The target was a DUF4296 domain-containing protein.

Target sequence: MKYITITVLFLLTLFSCEKSKIPTEPKKNERIITMNQITTNYDTLVNKVKLKGSIDAYDELFFSFMDSNEAERTDSMMVYSKIMAEKYNYQKAYLDYFKALCEKFNIYIDYPHYDKLDISKMPEDSKKQAKGWLNQMLEKKIITKEQYDAIKK

Starting binder: MKVYRSPDKKITVFEKEEDGNLIHFLVQPDEGVTYRADIDLNAPLKLAIAKAKDEKGEDYTLAILKVEDKIIVFIQDKYGYREIKLEEQ

This is the structural model for those sequences.
């Protein structure tokens, strides 16, 4: 009796170790959202961003860069996020620009947590650019003084 | 059917290619909504997006992109964007 009980408990423990097994088929789910394939022409998206400050075009354009290598992707993102931020005052684009600038130097932001962010090791010109951009974000109240002060510069 | 998973194991992606150069994706979190994409391989970009709401009712955009043999999932919200790294199983 006692040995049988111990053996069963041990076998149950072994089955629990298989919880991390890789699924081979999807689980049934009644909540399904259909995603839409993007077919909009690149030049059309660029024109809508530059000329209209279209938020929807900006968001689609961002995803179209994901086909590029990381360097081209971050450079492109910085170009269009700067337009949306400075010309069209799109607050999210201020955050997008700063994130892309940091990513060029392998610095990854866990917004809104800036206490582990360290830009002090950026090259001088890029660090000056990042500090200037942070000052704009602070002035526009896109980040708080606490967030600004937490960044190691 | 190919299966991909995030390192934290919270997201699983299923990929099935069909005749006529169409790919079916299911993006399935361990809890919550399942996302379905049907991607035409003849299109210039193998990219699909959905706008959704999180548990707090705030908007975000989920995107899935196929580049060669890699699958990339992005989330974009009011704070910015992040890539969800996937590993083929």

Every structure and outcome here was predicted by computation, and none was measured in an experiment.

## Step 1: D30→G

Binder D30 sat in a loop, hydrogen-bonding through its backbone to target K27. With D30→G, the binder was predicted to hold the target much as the starting design did, so the start remained the current lead. Glycine made no lasting contact and binder Q28 let go of target P26 and K27, while binder M1, V3 and F14 gained contacts that may have compensated.

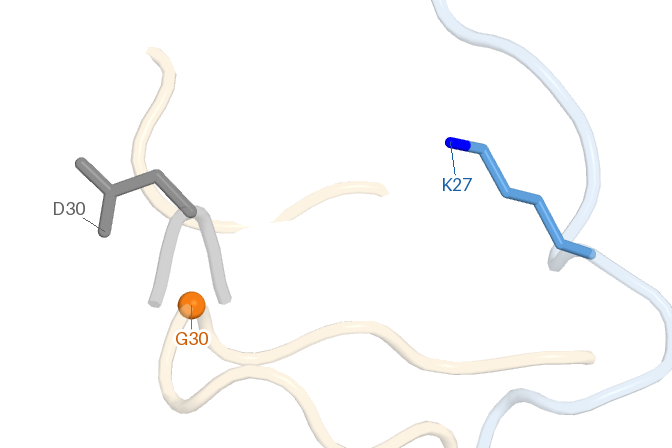
D30→G beside target K27, with the old side chain in gray, the new residue in orange and the target in blue. Each close-up shows one of several predicted models, with close polar atoms joined by dashes; the text counts only contacts that most of the models share.

## Step 2: D30→S

The same loop aspartate, with its backbone bond to target K27, became serine. This had a neutral influence on predicted binding and was not kept. Serine also lost the bond, as binder T12 and F14 picked up target P23. Taken with the glycine result, that suggested the bond was dispensable.

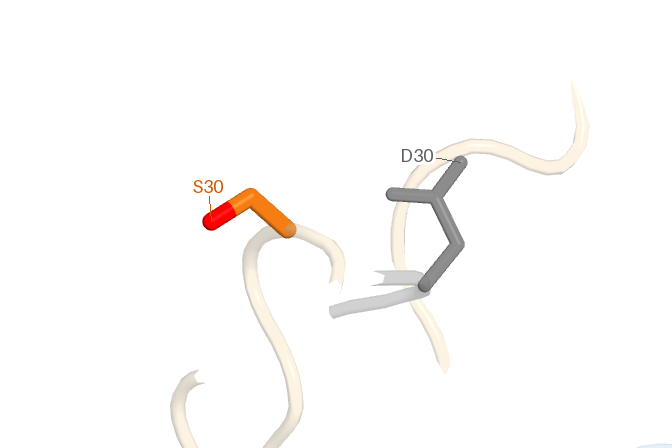
D30→S, with the old binder laid onto the new pose and no target residue near enough to draw.

## Step 3: A50→D

Binder A50, on strand 5, rested against target M35. The predicted effect of A50→D was weaker binding, and alanine stayed. Aspartate still reached M35, but a carboxylate is costly to strip of water, and a nonpolar methionine probably offered little in return.

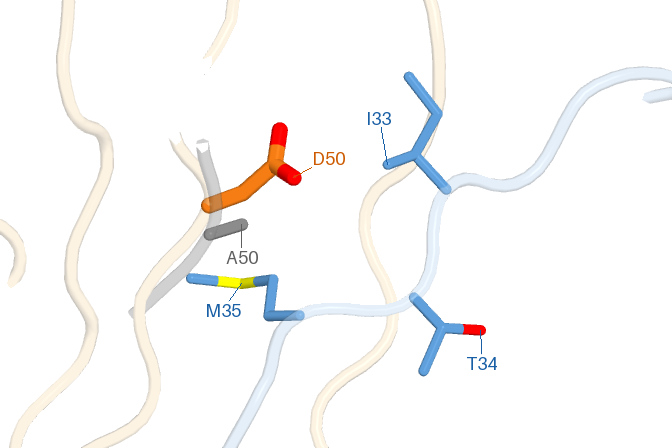
A50→D with target I33, T34 and M35.

## Step 4: F14→H

On strand 2, binder F14 lay against target E25 and P26. For F14→H, the short answer was no expected change in binding, and it was set aside. Histidine made no persistent contact, and binder R5 and Q28 lost contacts with the same target loop. That loop apparently contributed little.

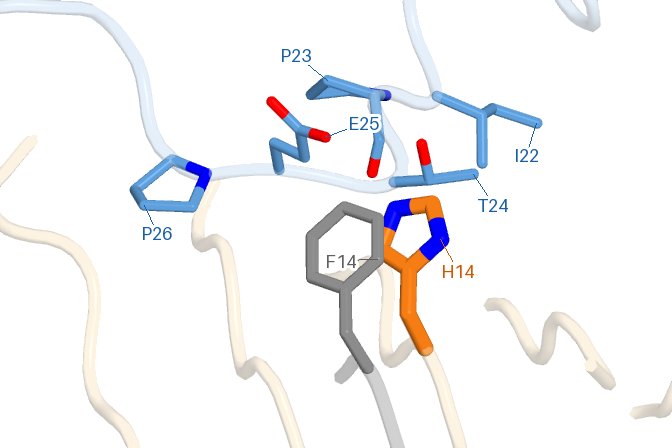
F14→H alongside target residues I22 through P26.

## Step 5: I39→T/F74→L

Binder I39, on strand 4, only grazed target Q37, while F74, on strand 7, leaned on the target's helical F63 and M66. Once I39→T/F74→L was made, the modelled interaction was undermined, and the pair was dropped.

Threonine met Q37 and leucine retained both helix partners, but the pose shifted and binder R5 and F14 lost their loop contacts. Leucine may have filled the space less well than a ring, although neither mutation could be blamed separately.

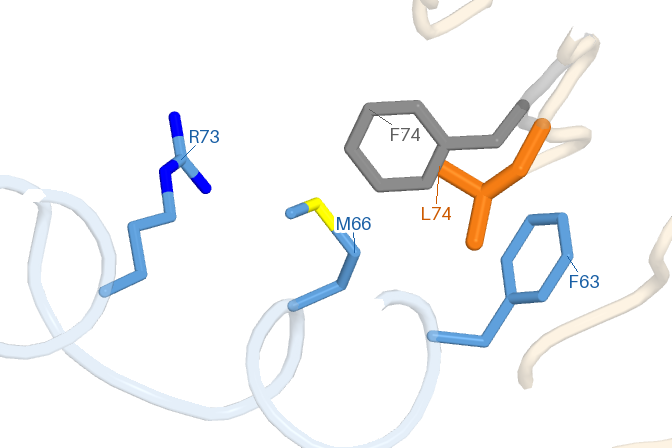
F74→L with target F63, M66 and R73.

## Step 6: D77→E

Binder loop residue D77 just brushed target K92. The computed effect of D77→E was neutral for binding, leaving the current lead unchanged. Glutamate offered the same charge with more reach, yet its contact with K92 remained marginal.

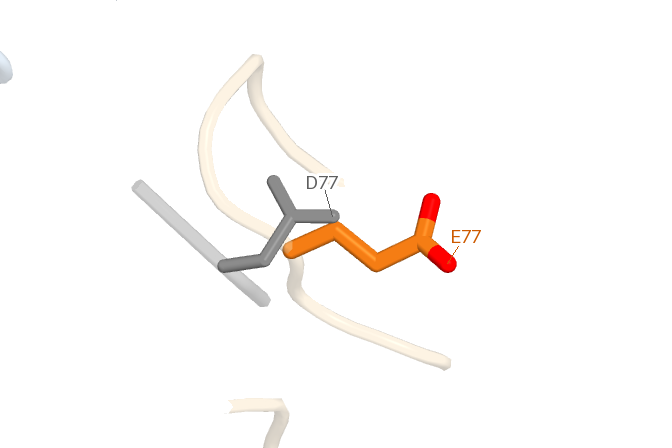
D77→E, with no target residue close enough to be shown.

## Step 7: L47→Y

Binder L47, on strand 5, paired its backbone with target I38 and touched both I38 and F63. With L47→Y, the binder was expected to bind about as tightly as the current lead, so leucine stayed. Tyrosine preserved those interactions and also reached target M66. The backbone pairing, available to either residue, may have mattered more than extra bulk.

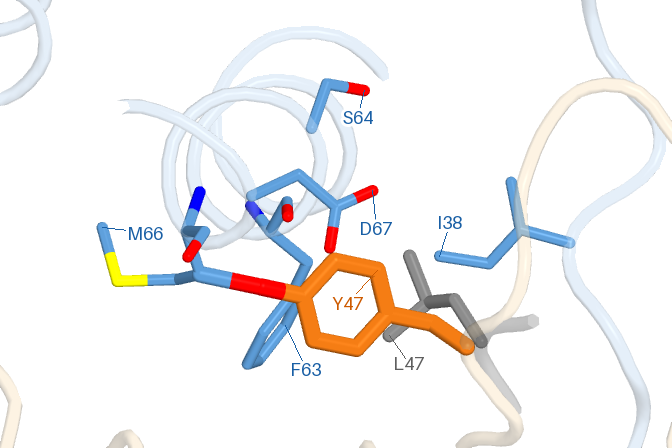
L47→Y among target I38, F63, S64, M66 and D67.

## Step 8: R5→I/Q89→W

Binder R5, on strand 1, touched target P23, and the binder's terminal Q89 touched target I22. R5→I/Q89→W neither favored nor disfavored predicted binding and was not carried forward. Isoleucine kept P23 and tryptophan spread across target K21, I22 and P23, but backbone-mediated hydrogen bonds to target K27 and N29 disappeared. Contacts along this loop again seemed interchangeable.

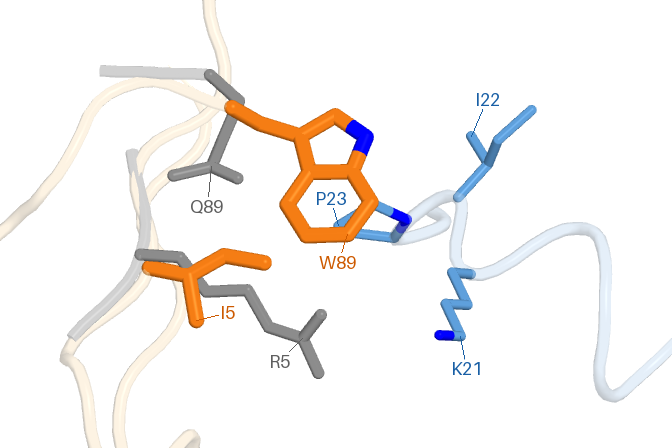
R5→I/Q89→W near target K21, I22 and P23, with the old binder laid onto the new pose.

## Step 9: I39→L

Binder I39, in glancing contact with target Q37, was swapped for its isomer. The predicted effect was stronger binding, and I39→L entered the current lead. Leucine settled against Q37, and binder L65 gained target D67. Since the volume was unchanged, moving the branch point away from the backbone presumably gave a better fit.

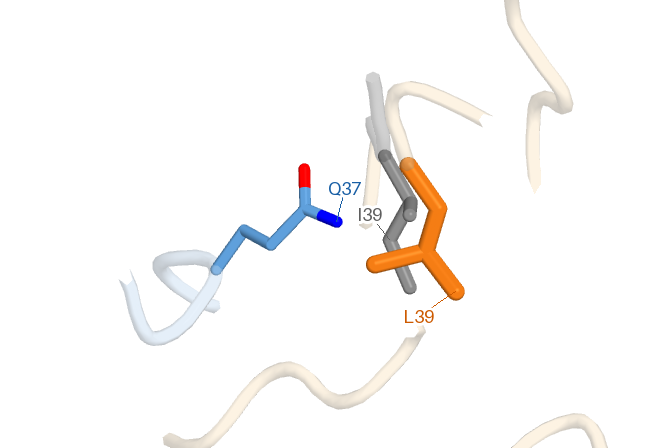
I39→L beside target Q37.

## Step 10: A63→V

On strand 6, binder A63 faced the ring of target F63. In brief, A63→V gave better predicted binding, and it joined L39 in the current lead. Valine kept the same partner, probably filling spare room with its larger nonpolar surface. Elsewhere, binder I49 reached target E60 and binder Q76 hydrogen-bonded to target D59, while contacts with target N29 fell away.

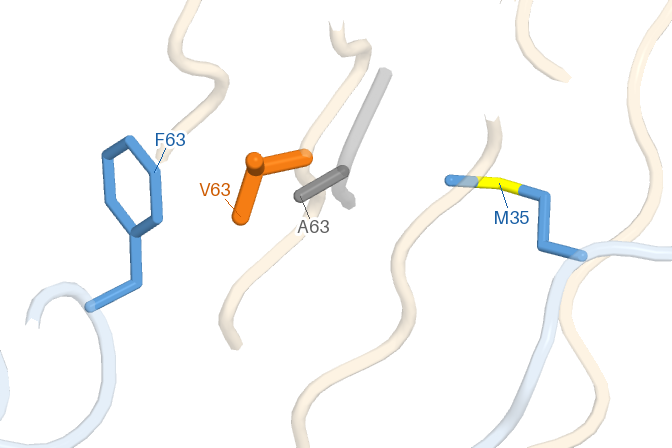
Binder A63→V with target M35 and F63.

## Step 11: F74→Y

This step added a hydroxyl to binder F74, the ring lying against target F63 and M66. Once it was added, the predicted interaction weakened, so phenylalanine stayed. Tyrosine retained both partners; binder Y81 lost target F63, while binder E83 gained a salt bridge to target R73. A polar group might have sat awkwardly here, but the contacts gave no clear explanation.

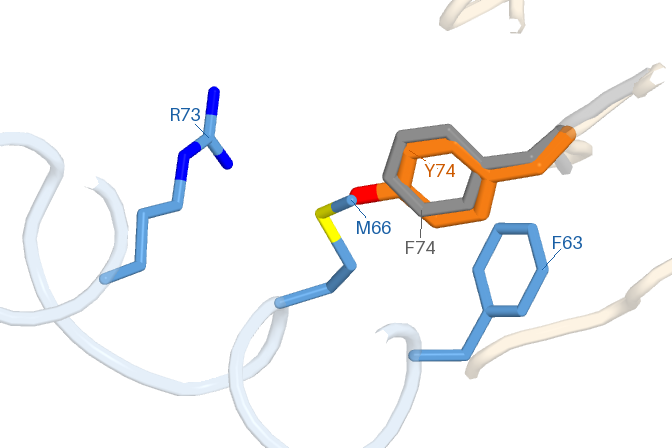
F74→Y with target F63, M66 and R73.

## Step 12: R5→V/F74→Y

The same tyrosine mutation, opposite target F63 and M66, was paired with valine in place of binder R5, which touched target P23. The computed effect was unfavorable for binding, and neither was kept. Both new residues held their predecessors' partners, and binder Y81 again lost target F63. Tyrosine alone had done likewise in this lead, making it the likelier cause.

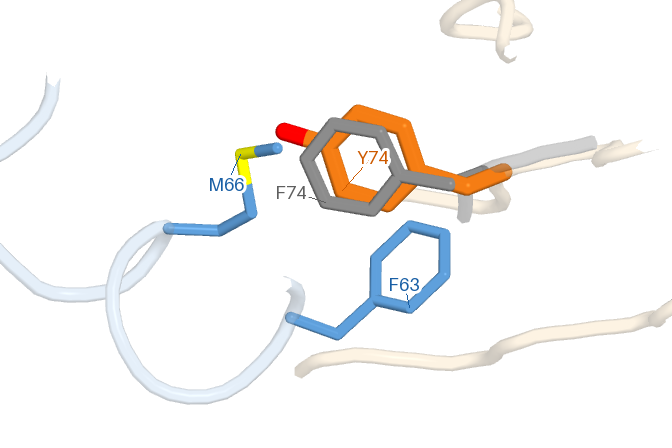
F74→Y against target F63 and M66.

## Step 13: A50→V

Binder A50 still presented its methyl group to target M35. With A50→V, the binder was predicted to bind far more loosely, and the mutation was discarded.

The pose shifted, leaving valine against target I33 instead. Binder T34 lost its backbone pairing with I33, and binder Y35 came off M35. The mutation that had helped at binder position 63 apparently found no room here. Together with the aspartate result, this argued that position 50 needed to be small as well as nonpolar.

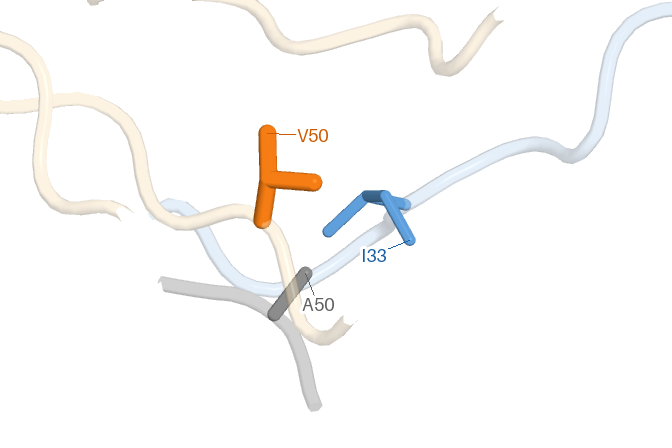
A50→V near target I33, with the old binder laid onto the new pose.

## Step 14: L45→R

Binder L45 extended from a loop onto target S64 and D67. L45→R favored binding in the model and became part of the current lead. Arginine hydrogen-bonded to S64 and the backbone of target T40, while its own backbone bonded to target Q37. A long hydrogen-bond donor plausibly suited this polar patch better than leucine, whose side chain could make no such bonds.

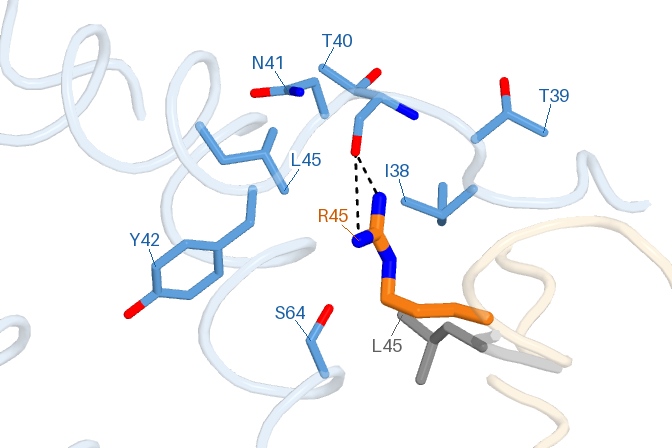
Binder L45→R with target residues including I38, T39, T40, Y42 and S64.

## Step 15: L62→F

Binder L62, on strand 6, was another neighbor of target M35. The expected effect of L62→F was much weaker binding, so leucine was retained. Phenylalanine found no stable target contact, and hydrogen bonds to target K27 and N29 were lost, despite new contacts at target T24 and E25. The larger, rigid ring probably could not fit where leucine had met the methionine.

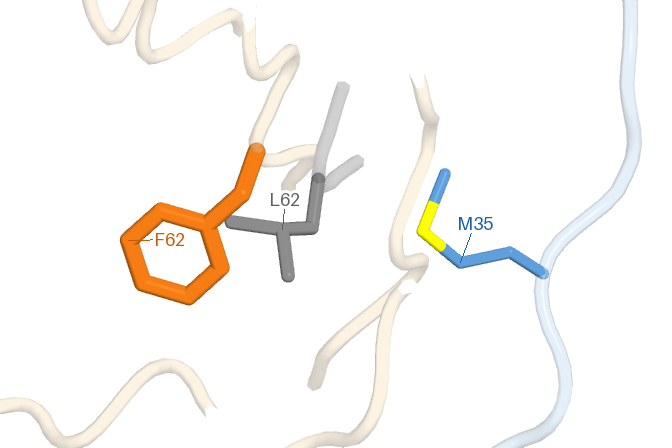
L62→F beside target M35.

## Step 16: F74→Y

Binder F74, still against target F63 and M66, was changed to tyrosine again, now in a lead carrying R45. This time the prediction was essentially no change in binding, and the current lead stood. Tyrosine kept both partners, and no contact was lost elsewhere. Its earlier penalty therefore seemed to depend on context, perhaps on whether binder Y81 was disturbed.

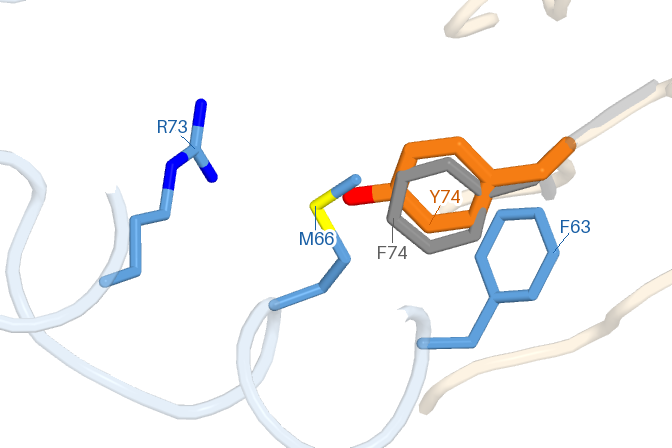
F74→Y amid target F63, M66 and R73.

## Step 17: E55→K/Q76→R

Binder E55 sat in a loop with no regular target partner. Binder Q76, on strand 7, hydrogen-bonded to target D59 and K92 and lay against F63 and K92. Once E55→K/Q76→R was made, the modelled interaction was strengthened, and both mutations entered the current lead.

Arginine formed salt bridges with target D59 and D96 while staying against F63 and K92; the new lysine remained unengaged. The bridges were the more natural explanation, though neither mutation was tested alone and lysine might have helped through longer-range electrostatics.

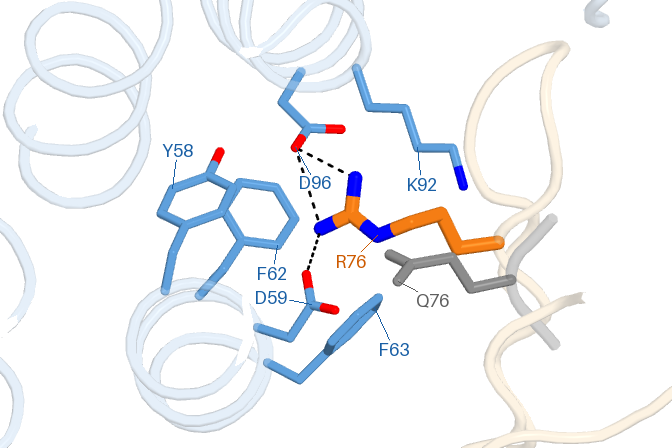
Q76→R with target residues including D59, F63, K92 and D96.

## Step 18: V27→E/R76→E

Binder V27, on strand 3, now touched target M35, and binder R76 bridged target D59 and D96. The computed effect of V27→E/R76→E was strongly unfavorable for binding, and the pair was rejected.

Binder E76 gained a salt bridge to target K92 but sat close to the like charges of D59 and D96. Binder E27 left M35 for target P26 and the backbone of K27. Charge repulsion and the lost nonpolar contact could both have contributed, and this step did not separate them.

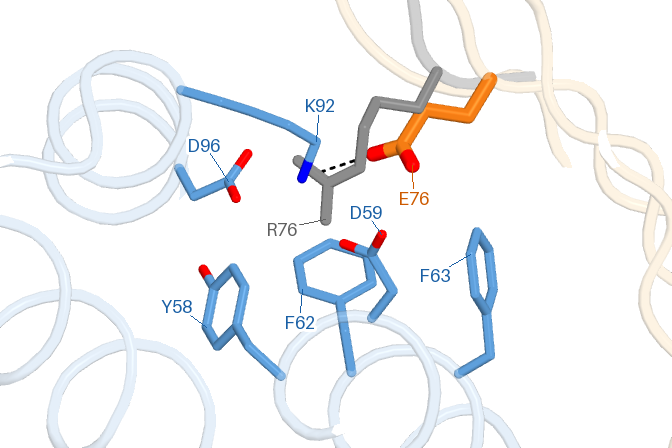
R76→E with target residues including D59, F63, K92 and D96.

## What this target wants from a binder

The best design emerged from step 17. It carried I39→L/L45→R/E55→K/A63→V/Q76→R and was predicted to bind far better than the start, with a confidently modelled interface.

Final binder: MKVYRSPDKKITVFEKEEDGNLIHFLVQPDEGVTYRADLDLNAPRKLAIAKAKDKKGEDYTLVILKVEDKIIVFIRDKYGYREIKLEEQ

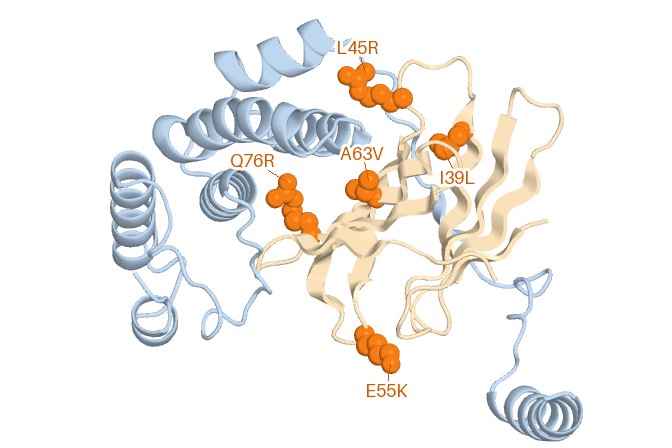
The final complex, with the target in pale blue, the binder in pale orange and side chains that differ from the start as orange spheres.

The predictions favored a binder that paired its backbone with the target's I33 to I38 stretch, through binder T34, R36, L47 and I49, and fitted closely around target M35. That largely nonpolar pocket came from binder V27, Y35, A37, A48, A50, L62 and I64. Alanine at 50 and leucine at 62 were best left alone, since charge at 50 hurt and nonpolar bulk at either hurt greatly.

Against target F63 and M66, the predictions favored hydrophobic side chains of suitable size. Binder position 63 preferred valine to alanine, and nothing tried at 74 surpassed phenylalanine, with tyrosine neutral at best. Beside target Q37, leucine outdid isoleucine at binder position 39.

At the polar patches, the favored designs had arginine at binder position 45, near target S64, and at 76, between target D59 and D96. Glutamate at 76 and 27 was a combination to avoid. The mutations at binder positions 14 and 30, and the joint change at 5 and 89, merely rearranged contacts along the target's K21 to N29 loop, with no predicted gain in binding.